Scientist: How can a small helical protein cover exposed hydrophobic side chains while also satisfying the backbone groups and charges around them? That is the problem at this site on 4-hydroxybenzoyl-CoA thioesterase from an Oceanospirillaceae bacterium.

The target is: MPSALQTLQTPVLKDWIDYNDHLNDAYYLVIFTKATDTLQNHLGLTLEHIKNTGETLFTVESHLAYVQQIGVGEMVTVTSKILETDTKRMRIFHSMFNDQDELLATVEMLLICYNLESQKVTDFSLMMQQSLSLFASEYGPLTWPENAGKGIALKRA

The starting 65-residue minibinder is: DYDDVFTDEFIQKVFEVKRKFLEKAENGEPVPLGEIIEAAGFSEEELELFAALDNPPIRAYLERQ

Folding the sequences together gives this model.
């Protein structure tokens, strides 16, 4: 079994390029958010589920590290891990690679379970608890990425 | 196309939303996300980008408008 879920594979699109023909900094985040959407759908937290229950995840902290530039038409693969959870929070880690398996960027995100209807931070639903348990069993023991758990700091950003 | 919307001003608005969210959540208060978003003063294009960066809750807010 893979140690991380592949959540996205795409060429760098022309619309994502800055004036230097490299992937624009903002679009690294957009790509990672698409990976988060895939992960959430994999867990069963679909737009329909959110509409029906109000349960959603809100990102309260992100630590993005840019490692290497990439240009239009080059292939990008994102892999995703759930590093830890508690009753209402999820810490995820996405890694972006080129087609030579070189690291391009990472993001570590802290998400909190929030209910749009009650407007409160809540515990995960039973559906989400079951999905998270299944995800942990499917991907086995987690190997943390080297830069996971490091705080945001001026020298590190 | 988000090139002309992803500005320092946009980022400051996103941080303000997250800061207010955390402040209320940490105090155990209700978190009226819609009011917090509205107070930040996003343009329509900025809200689309925010939803692209932090959906589904922002996307759900947009669909309820």
């Amino acid at each position: 079994m893979p140690s991380a879920l592949q959540t996205l594979q795409t060429p760098v699109l022309k619309d994502w390029i800055d004036y230097n023909d490299h992937l624009n900094d903002a679009y690294y985040l957009v790509i990672f958010t698409k990976a988060t959407d895939t992960l959430q759908n994999h867990l069963g937290l679909t737009l329909e589920h959110i509409k029906n229950t109000g349960e959603t995840l809100f990102t309260v902290e992100s630590h993005l590290a840019y490692v290497q530039q990439i240009g239009v038409g080059e292939m990008v693969t994102v892999t995703s891990k759930i590093l830890e959870t508690d009753t209402k929070r999820m810490r995820i880690f996405h890694s972006m690679f080129n087609d030579q398996d070189e690291l391009l960027a990472t993001v570590e995100m802290l998400l909190i379970c929030y209910n749009l209807e009650s407007q409160k931070v809540t515990d995960f639903s039973l559906m989400m608890q079951q999905s998270l348990s299944l995800f942990a069993s499917e991907y086995g023991p987690l190997t943390w990425p080297e830069n996971a758990g490091k705080g945001i700091a001026l020298k590190r950003a | 196309d988000y090139d002309d919307v992803f500005t320092d001003e946009f980022i400051q608005k996103v941080f303000e939303v997250k800061r207010k969210f955390l402040e209320k959540a940490e105090n155990g208060e209700p978190v009226p996300l819609g009011e917090i978003i509205e107070a930040a003063g996003f343009s329509e294009e900025e809200l689309e980008l925010f939803a692209a960066l932090d959906n589904p809750p922002i996307r759900a807010y947009l669909e309820r408008q």

Colleague: All structures and binding outcomes here are computed predictions, not measurements. Each mutant is built on, and compared with, the best design so far, the template.

Scientist: Take D3T, K18L and L33E. The binder's loop residue Asp3 grazes target Asn24. Lys18 in helix 1 and Leu33 in helix 2 lie against target Phe58 and hydrogen-bond to target Thr59 and Tyr114, respectively. Is this mutant predicted to be the better binder?

Colleague: No, predicted far worse, with no reliable placement. Putting a charge against aromatic rings at position 33 may contribute.

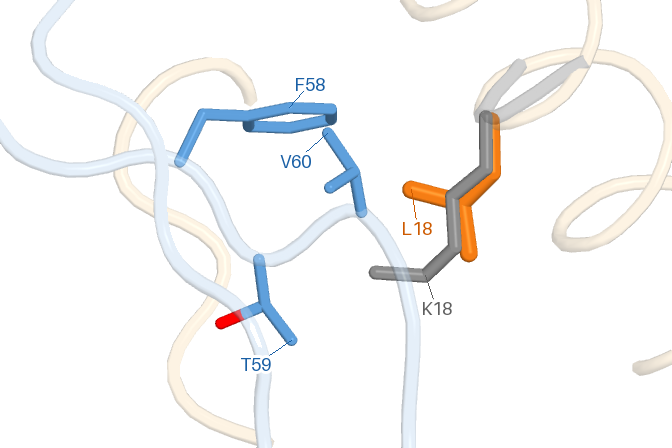
K18L overlaid on the template pose near target Phe58, Thr59 and Val60, with the old side chain gray, the new orange and target residues blue. These views use one predicted model apiece and draw its polar contacts as dashes; a bond that most other predictions lack is treated as absent in the text.

Scientist: Binder Asp1 and Phe6, in the opening loop, brush target Tyr27 and rest on its Ala26, respectively. Val17 in helix 1 grazes target Phe58, and Asp54 in helix 3 hydrogen-bonds to target Thr59. Would D1K, F6Y, V17M and D54H give a stronger or weaker binder?

Colleague: Much weaker, as modelled. No convincing complex forms, so contacts cannot identify the cause.

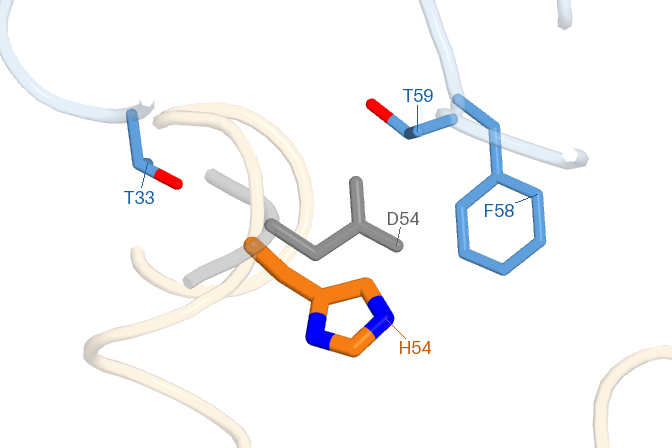
D54H beside target Thr33, Phe58 and Thr59.

Scientist: Is F6Y with P57A harmful or helpful? Phe6 meets target Ala26, and Pro57 in helix 4 covers target Thr56, Leu57 and Phe58.

Colleague: Helpful, by prediction, and this becomes the template. Tyr6 keeps its contact, while Ala57 touches target Phe58 and forms a backbone-to-backbone hydrogen bond with target Leu57. Alanine has the amide hydrogen that proline lacks, which plausibly suits this strand, though neither substitution is isolated.

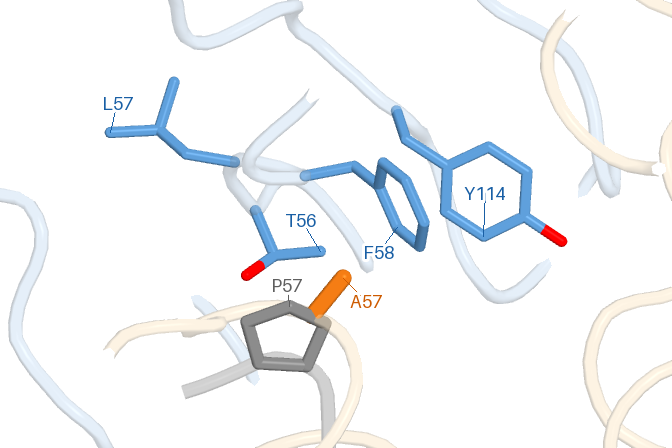
P57A beside target Thr56, Leu57 and Phe58.

Scientist: Ala51 in helix 3 skims target Thr33, and Arg59 in helix 4 forms a salt bridge with target Asp37. Is the A51N, R59E mutant predicted to bind better?

Colleague: No, predicted far worse. Asn51 finds no lasting partner, and Glu59 touches target Leu47 but sits near target Asp37. Repulsion probably outweighs a new salt bridge from binder Glu63 to target Lys51.

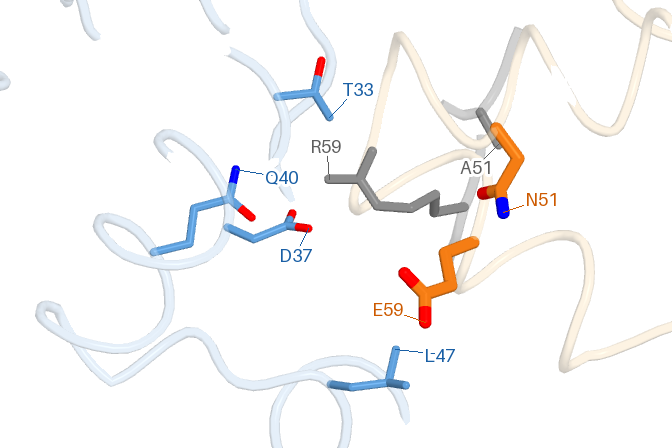
R59E and A51N with target Thr33, Asp37 and Leu47.

Scientist: Would Y2F, V31P and D54Q strengthen or weaken binding? In the binder's loops, Tyr2 touches target Tyr27 and Val30, and the Val31 backbone hydrogen-bonds to target Tyr114 and Gln119. The Asp54 backbone bonds to target Thr33 and Thr59.

Colleague: Weaken it greatly, the prediction says, leaving no dependable pose. Proline may disrupt the backbone bonding at position 31.

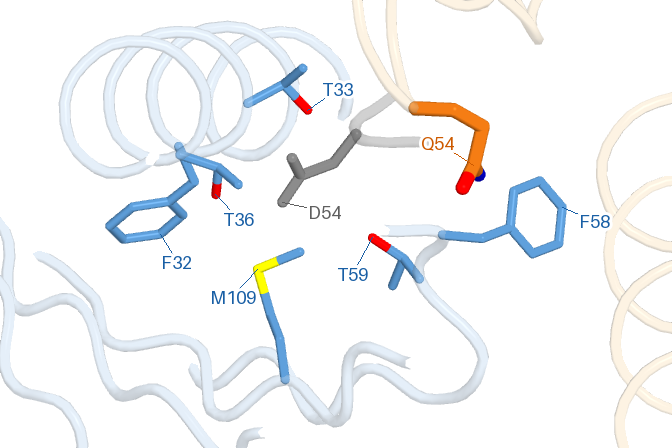
D54Q near target Thr33, Phe58 and Thr59.

Scientist: Are A39S, L53I and Y61W harmful or helpful? Ala39 in helix 2 has no stable contact, Leu53 in helix 3 meets target Leu29, and Tyr61 in helix 4 grazes target Leu116.

Colleague: Helpful, as computed, and all three carry forward. Ser39 stays free, Ile53 keeps target Leu29 and adds a backbone bond to target Thr33, and Trp61 settles against target Leu116. Binder Tyr6 also reaches target Leu29. Fuller hydrophobic coverage may explain the gain.

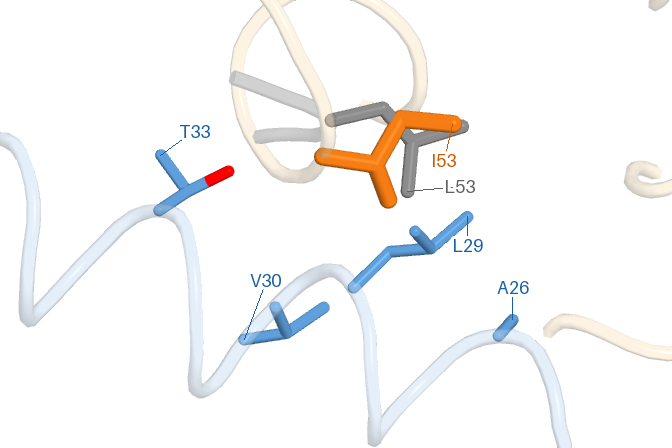
L53I beside target Leu29, Val30 and Thr33.

Scientist: Consider F21W, D54T, I58Y and R64H. Phe21 in helix 1 nestles among target Phe58, Val60, Ile112, Tyr114 and Val121, and Asp54 bonds to target Thr33 and Thr59. In helix 4, Ile58 brushes target Phe58 and Arg64 pairs with target Glu117. Is this predicted to bind better?

Colleague: No, predicted far worse, without a credible pose. The larger aromatics may crowd the surface around target Phe58.

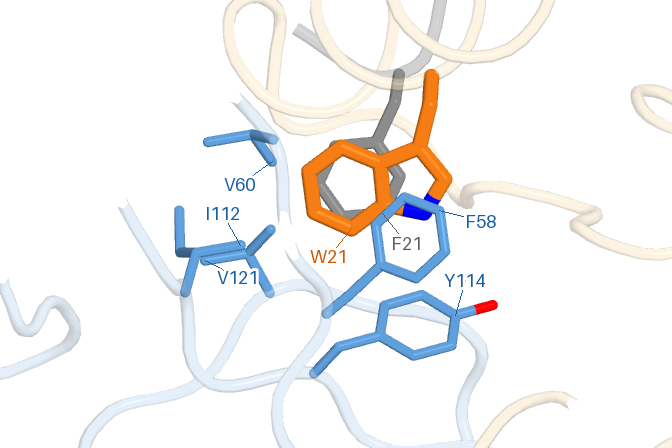
F21W among target Phe58, Val60, Ile112, Tyr114 and Val121.

Scientist: With L33F, R59E and R64K, would you expect stronger or weaker binding? Leu33 lies on target Phe58 and Tyr114, and the arginines pair with target Asp37 and Glu117. Arg64 also bonds to the target backbone at Ile50 and Lys51.

Colleague: Weaker is the prediction. Phe33 adds target Leu116 but loses its bond to target Tyr114, Lys64 keeps only the salt bridge, and Glu59 faces target Asp37. Repulsion and lost hydrogen bonds probably outweigh the added packing.

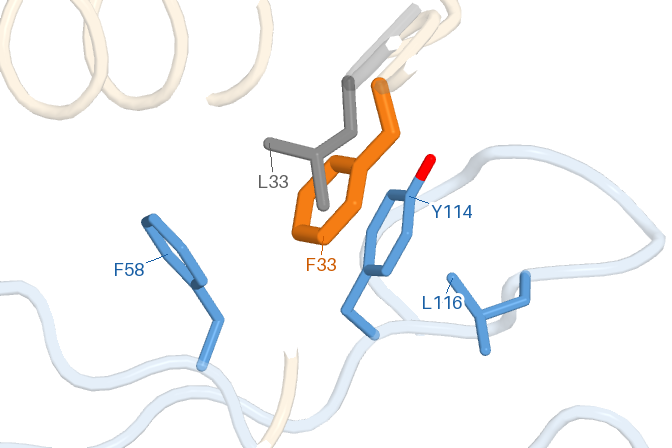
L33F against target Phe58, Tyr114 and Leu116.

Scientist: Do Y2F, L33G, A51M and P56E harm or help? Tyr2 touches target Ala26 and Tyr27, Leu33 covers target Phe58 and Tyr114, and Ala51 skims target Thr33. Pro56 in helix 4 meets target Gln40, Leu57 and Leu111.

Colleague: They harm greatly, it appears, as no settled complex is predicted. Glycine removes a hydrophobic side chain and glutamate brings charge toward leucines, so either could contribute.

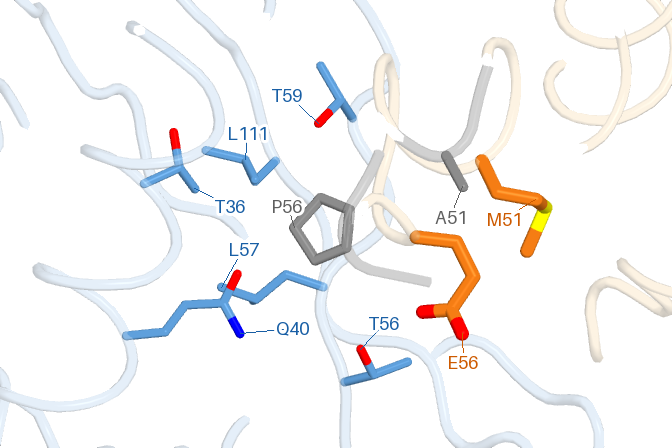
P56E and A51M overlaid on the template pose near target Gln40, Leu57 and Leu111.

Scientist: Ala25 in helix 1 just reaches target Val121, and the Asp54 backbone bonds to target Thr33 and Thr59. Is A25L with D54Y predicted to bind better?

Colleague: No, predicted far worse. Leu25 rests on target Val121, and Tyr54 meets target Leu29, keeping only the bond to target Thr59. Binder Tyr6, Val17 and Phe21 lose target Leu29, Phe58 and Val60, respectively, suggesting that the added bulk displaces existing packing.

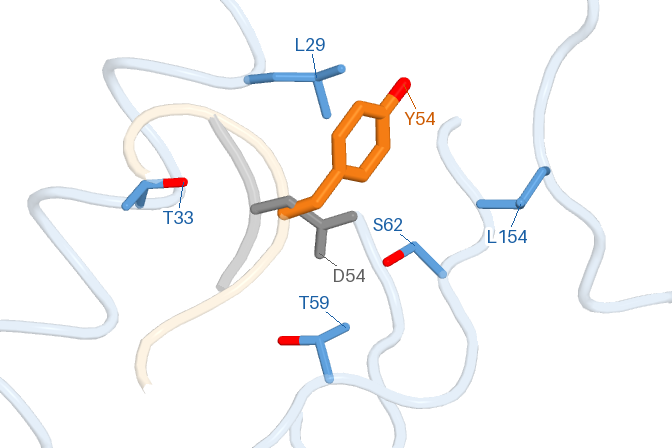
D54Y near target Leu29, Thr33 and Thr59.

Scientist: Would Y2W, F21L, N55T and R64Y make it stronger or weaker? Tyr2 meets target Tyr27, Phe21 fills the hydrophobic patch, loop residue Asn55 bonds to the target's Thr59 backbone, and Arg64 pairs with target Glu117.

Colleague: Much weaker, by prediction, with no trustworthy placement. A smaller side chain at 21 and the loss of charge at 64 are plausible causes.

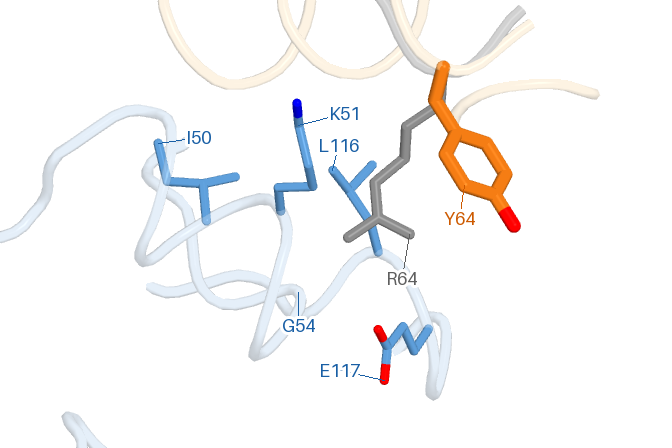
R64Y overlaid on the template pose near target Ile50, Lys51 and Glu117.

Scientist: Are D1S, I53L and A57P harmful or helpful? Asp1 has no regular partner, Ile53 meets target Leu29, and Ala57 bonds to the target's Leu57 backbone.

Colleague: Very harmful, as modelled. Ser1 stays free and Leu53 adds target Val30. Pro57 lies along the target strand but cannot donate the hydrogen bond, which is the likeliest cause.

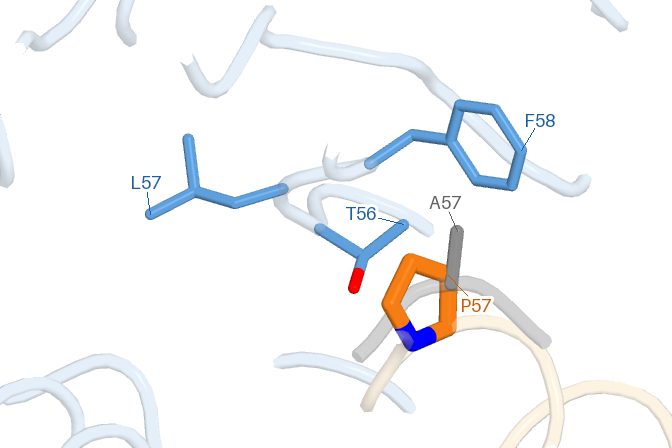
A57P beside target Thr56, Leu57 and Phe58.

Scientist: Val31 bonds to target Tyr114 and Gln119, which its loop neighbour Pro32 only brushes. Is V31P with P32G predicted to bind better?

Colleague: No, predicted far worse, with no clear pose. Both mutants carrying Pro31 fare this way, suggesting that the amide hydrogen matters, though glycine could also loosen the loop.

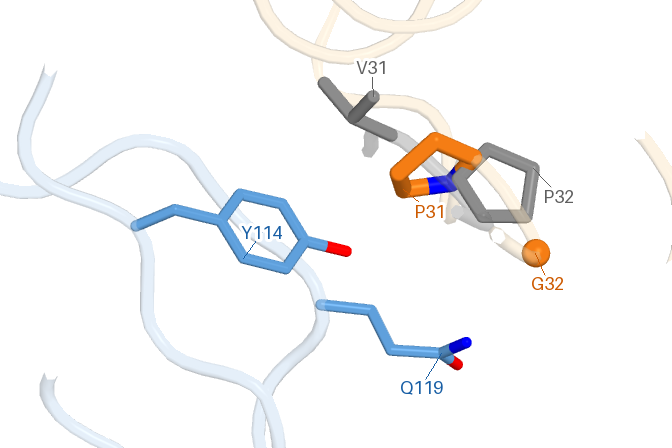
V31P and P32G beside target Tyr114 and Gln119.

Scientist: Neither Asp1 nor Phe15, in helix 1, consistently touches the target. Would D1G with F15E bind more strongly or weakly?

Colleague: More strongly, as computed, giving a new template. Neither new residue engages the target. Binder Tyr6 gains target Asp25, while Lys18 loses its bond to target Thr59. These contacts do not explain the gain.

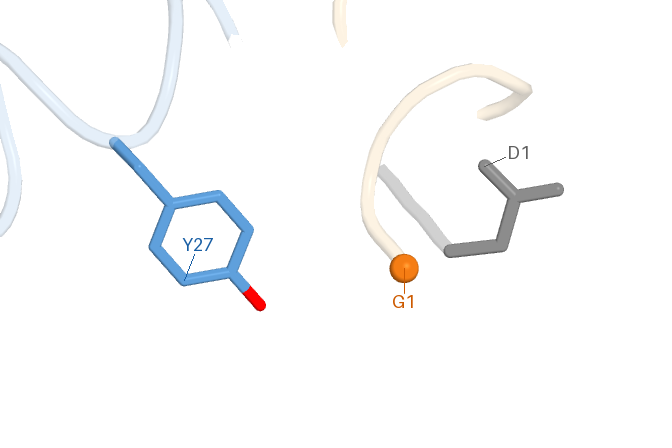
D1G near target Tyr27.

Scientist: Do Y2V, A52L, I53L and D54Q harm or help? Tyr2 touches target Tyr27, while Ala52, Ile53 and Asp54 in helix 3 make backbone bonds to target Thr33.

Colleague: Neither, apparently, in the prediction, so the template stays. Val2 keeps target Tyr27, both leucines reach target Val30, and those backbone bonds disappear. The binder shifts, bonding Lys18 to target Ser62 and Asn55 to target Thr56, which may compensate.

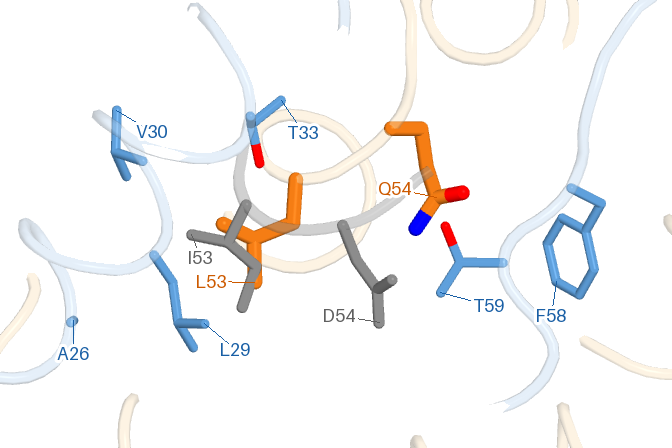
I53L and D54Q near target Leu29, Val30, Thr33 and Phe58.

Scientist: Tyr2 rests on target Tyr27, and Ile58 now rests on target Phe58. Is Y2F with I58N predicted to bind better?

Colleague: No, predicted worse. Phe2 keeps its contact, but Asn58 hardly reaches target Phe58, and binder Asn55 and Arg64 lose bonds to the target backbone. A polar residue may suit that aromatic neighbourhood poorly.

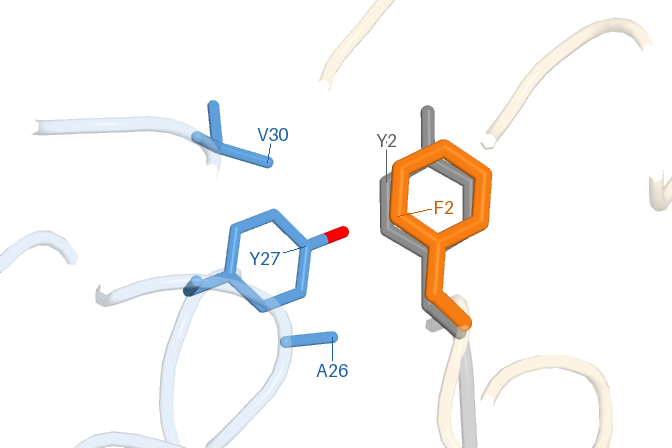
Y2F beside target Ala26, Tyr27 and Val30.

Scientist: Would you call D3A, I53V and P56S together stronger or weaker? Asp3 hydrogen-bonds to target Asn24, Ile53 touches target Leu29, and Pro56 meets target Gln40 and Leu57.

Colleague: Neither; predicted binding is comparable, and the template stands. Ala3 loses its bond, Val53 adds target Val30, and Ser56 hydrogen-bonds to target Gln40 and the Leu57 backbone. These gains may offset bonds lost by binder Asp54 and Asn55.

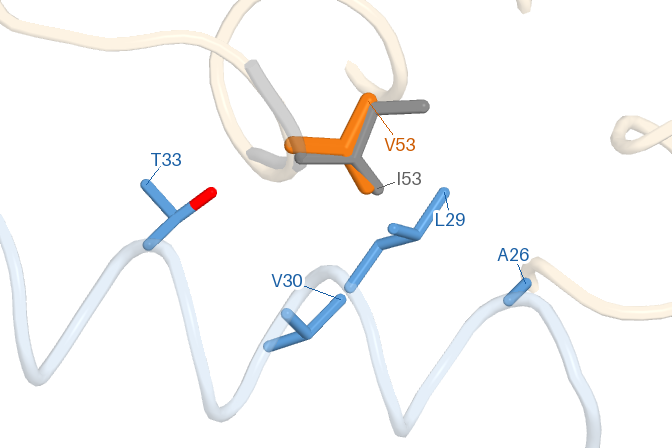
I53V beside target Leu29, Val30 and Thr33.

Scientist: Are V31E, I53V and R64S harmful or helpful? Val31 lies on target Tyr114, Ile53 on target Leu29, and Arg64 engages target Ile50, Leu116 and Glu117.

Colleague: Harmful, as modelled. Glu31 keeps its backbone bonds and adds a bond to target Val121, but stops packing against target Tyr114. Val53 preserves its contacts, whereas Ser64 loses them all, probably part of the cost.

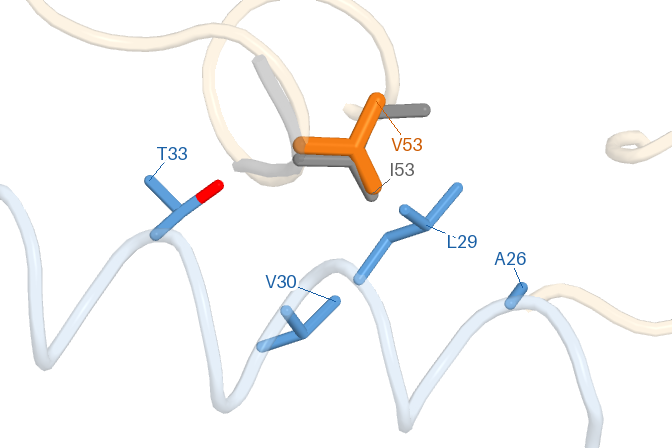
I53V with target Ala26, Leu29, Val30 and Thr33.

Scientist: Take I11R, N27A, A40V and I58V. Ile11 and Asn27 in helix 1 and Ala40 in helix 2 lack lasting target contacts, while Ile58 meets target Phe58. Is this predicted to bind better?

Colleague: Yes, predicted better, and it becomes the template. The first three remain unengaged, Val58 only grazes target Phe58, and binder Ile53 gains target Val30. The contacts offer no clear explanation.

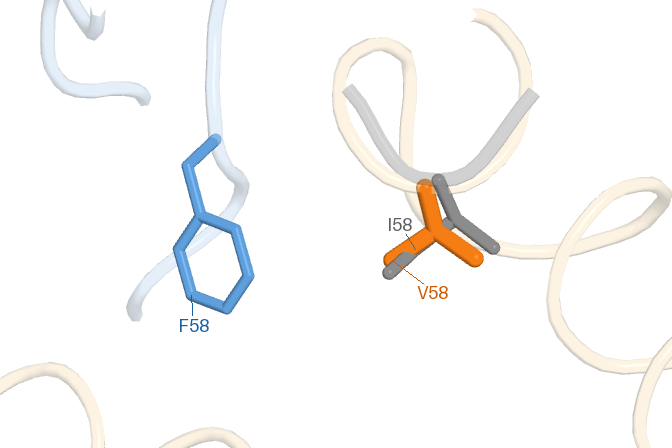
I58V beside target Phe58.

Scientist: Which design is best overall?

Colleague: That one, with a confidently modelled interface and far better predicted binding than the start. It carries D1G, F6Y, I11R, F15E, N27A, A39S, A40V, L53I, P57A, I58V and Y61W.

Its sequence is: GYDDVYTDEFRQKVEEVKRKFLEKAEAGEPVPLGEIIESVGFSEEELELFAAIDNPAVRAWLERQ

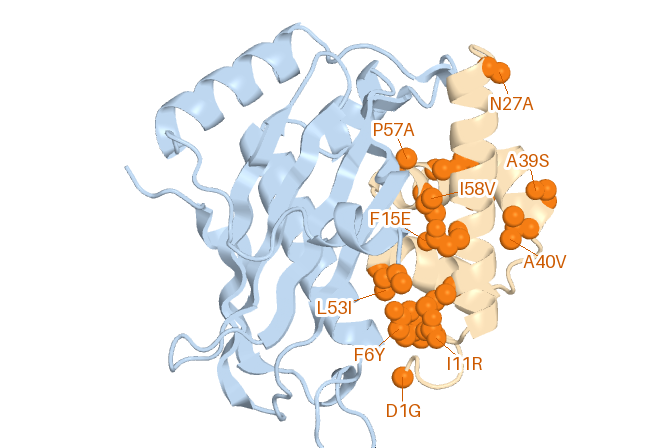
The final complex, with the target pale blue, the binder pale orange and side chains differing from the start as orange spheres.

Scientist: What does this target want from a binder?

Colleague: The predictions favor hydrophobic Phe21 and Leu33 over target Phe58 and Tyr114, with Tyr6 and an aliphatic residue at 53 against target Leu29. They favor backbone hydrogen bonds from Val31 to target Gln119 and from small Ala57 to target Leu57, plus arginines at 59 and 64 facing target Asp37 and Glu117.

They disfavor proline at binder positions 31 and 57, glutamate at 59, glycine or glutamate at 33, and bulky rings at 54. Because the substitutions come in groups, each of these preferences remains an inference.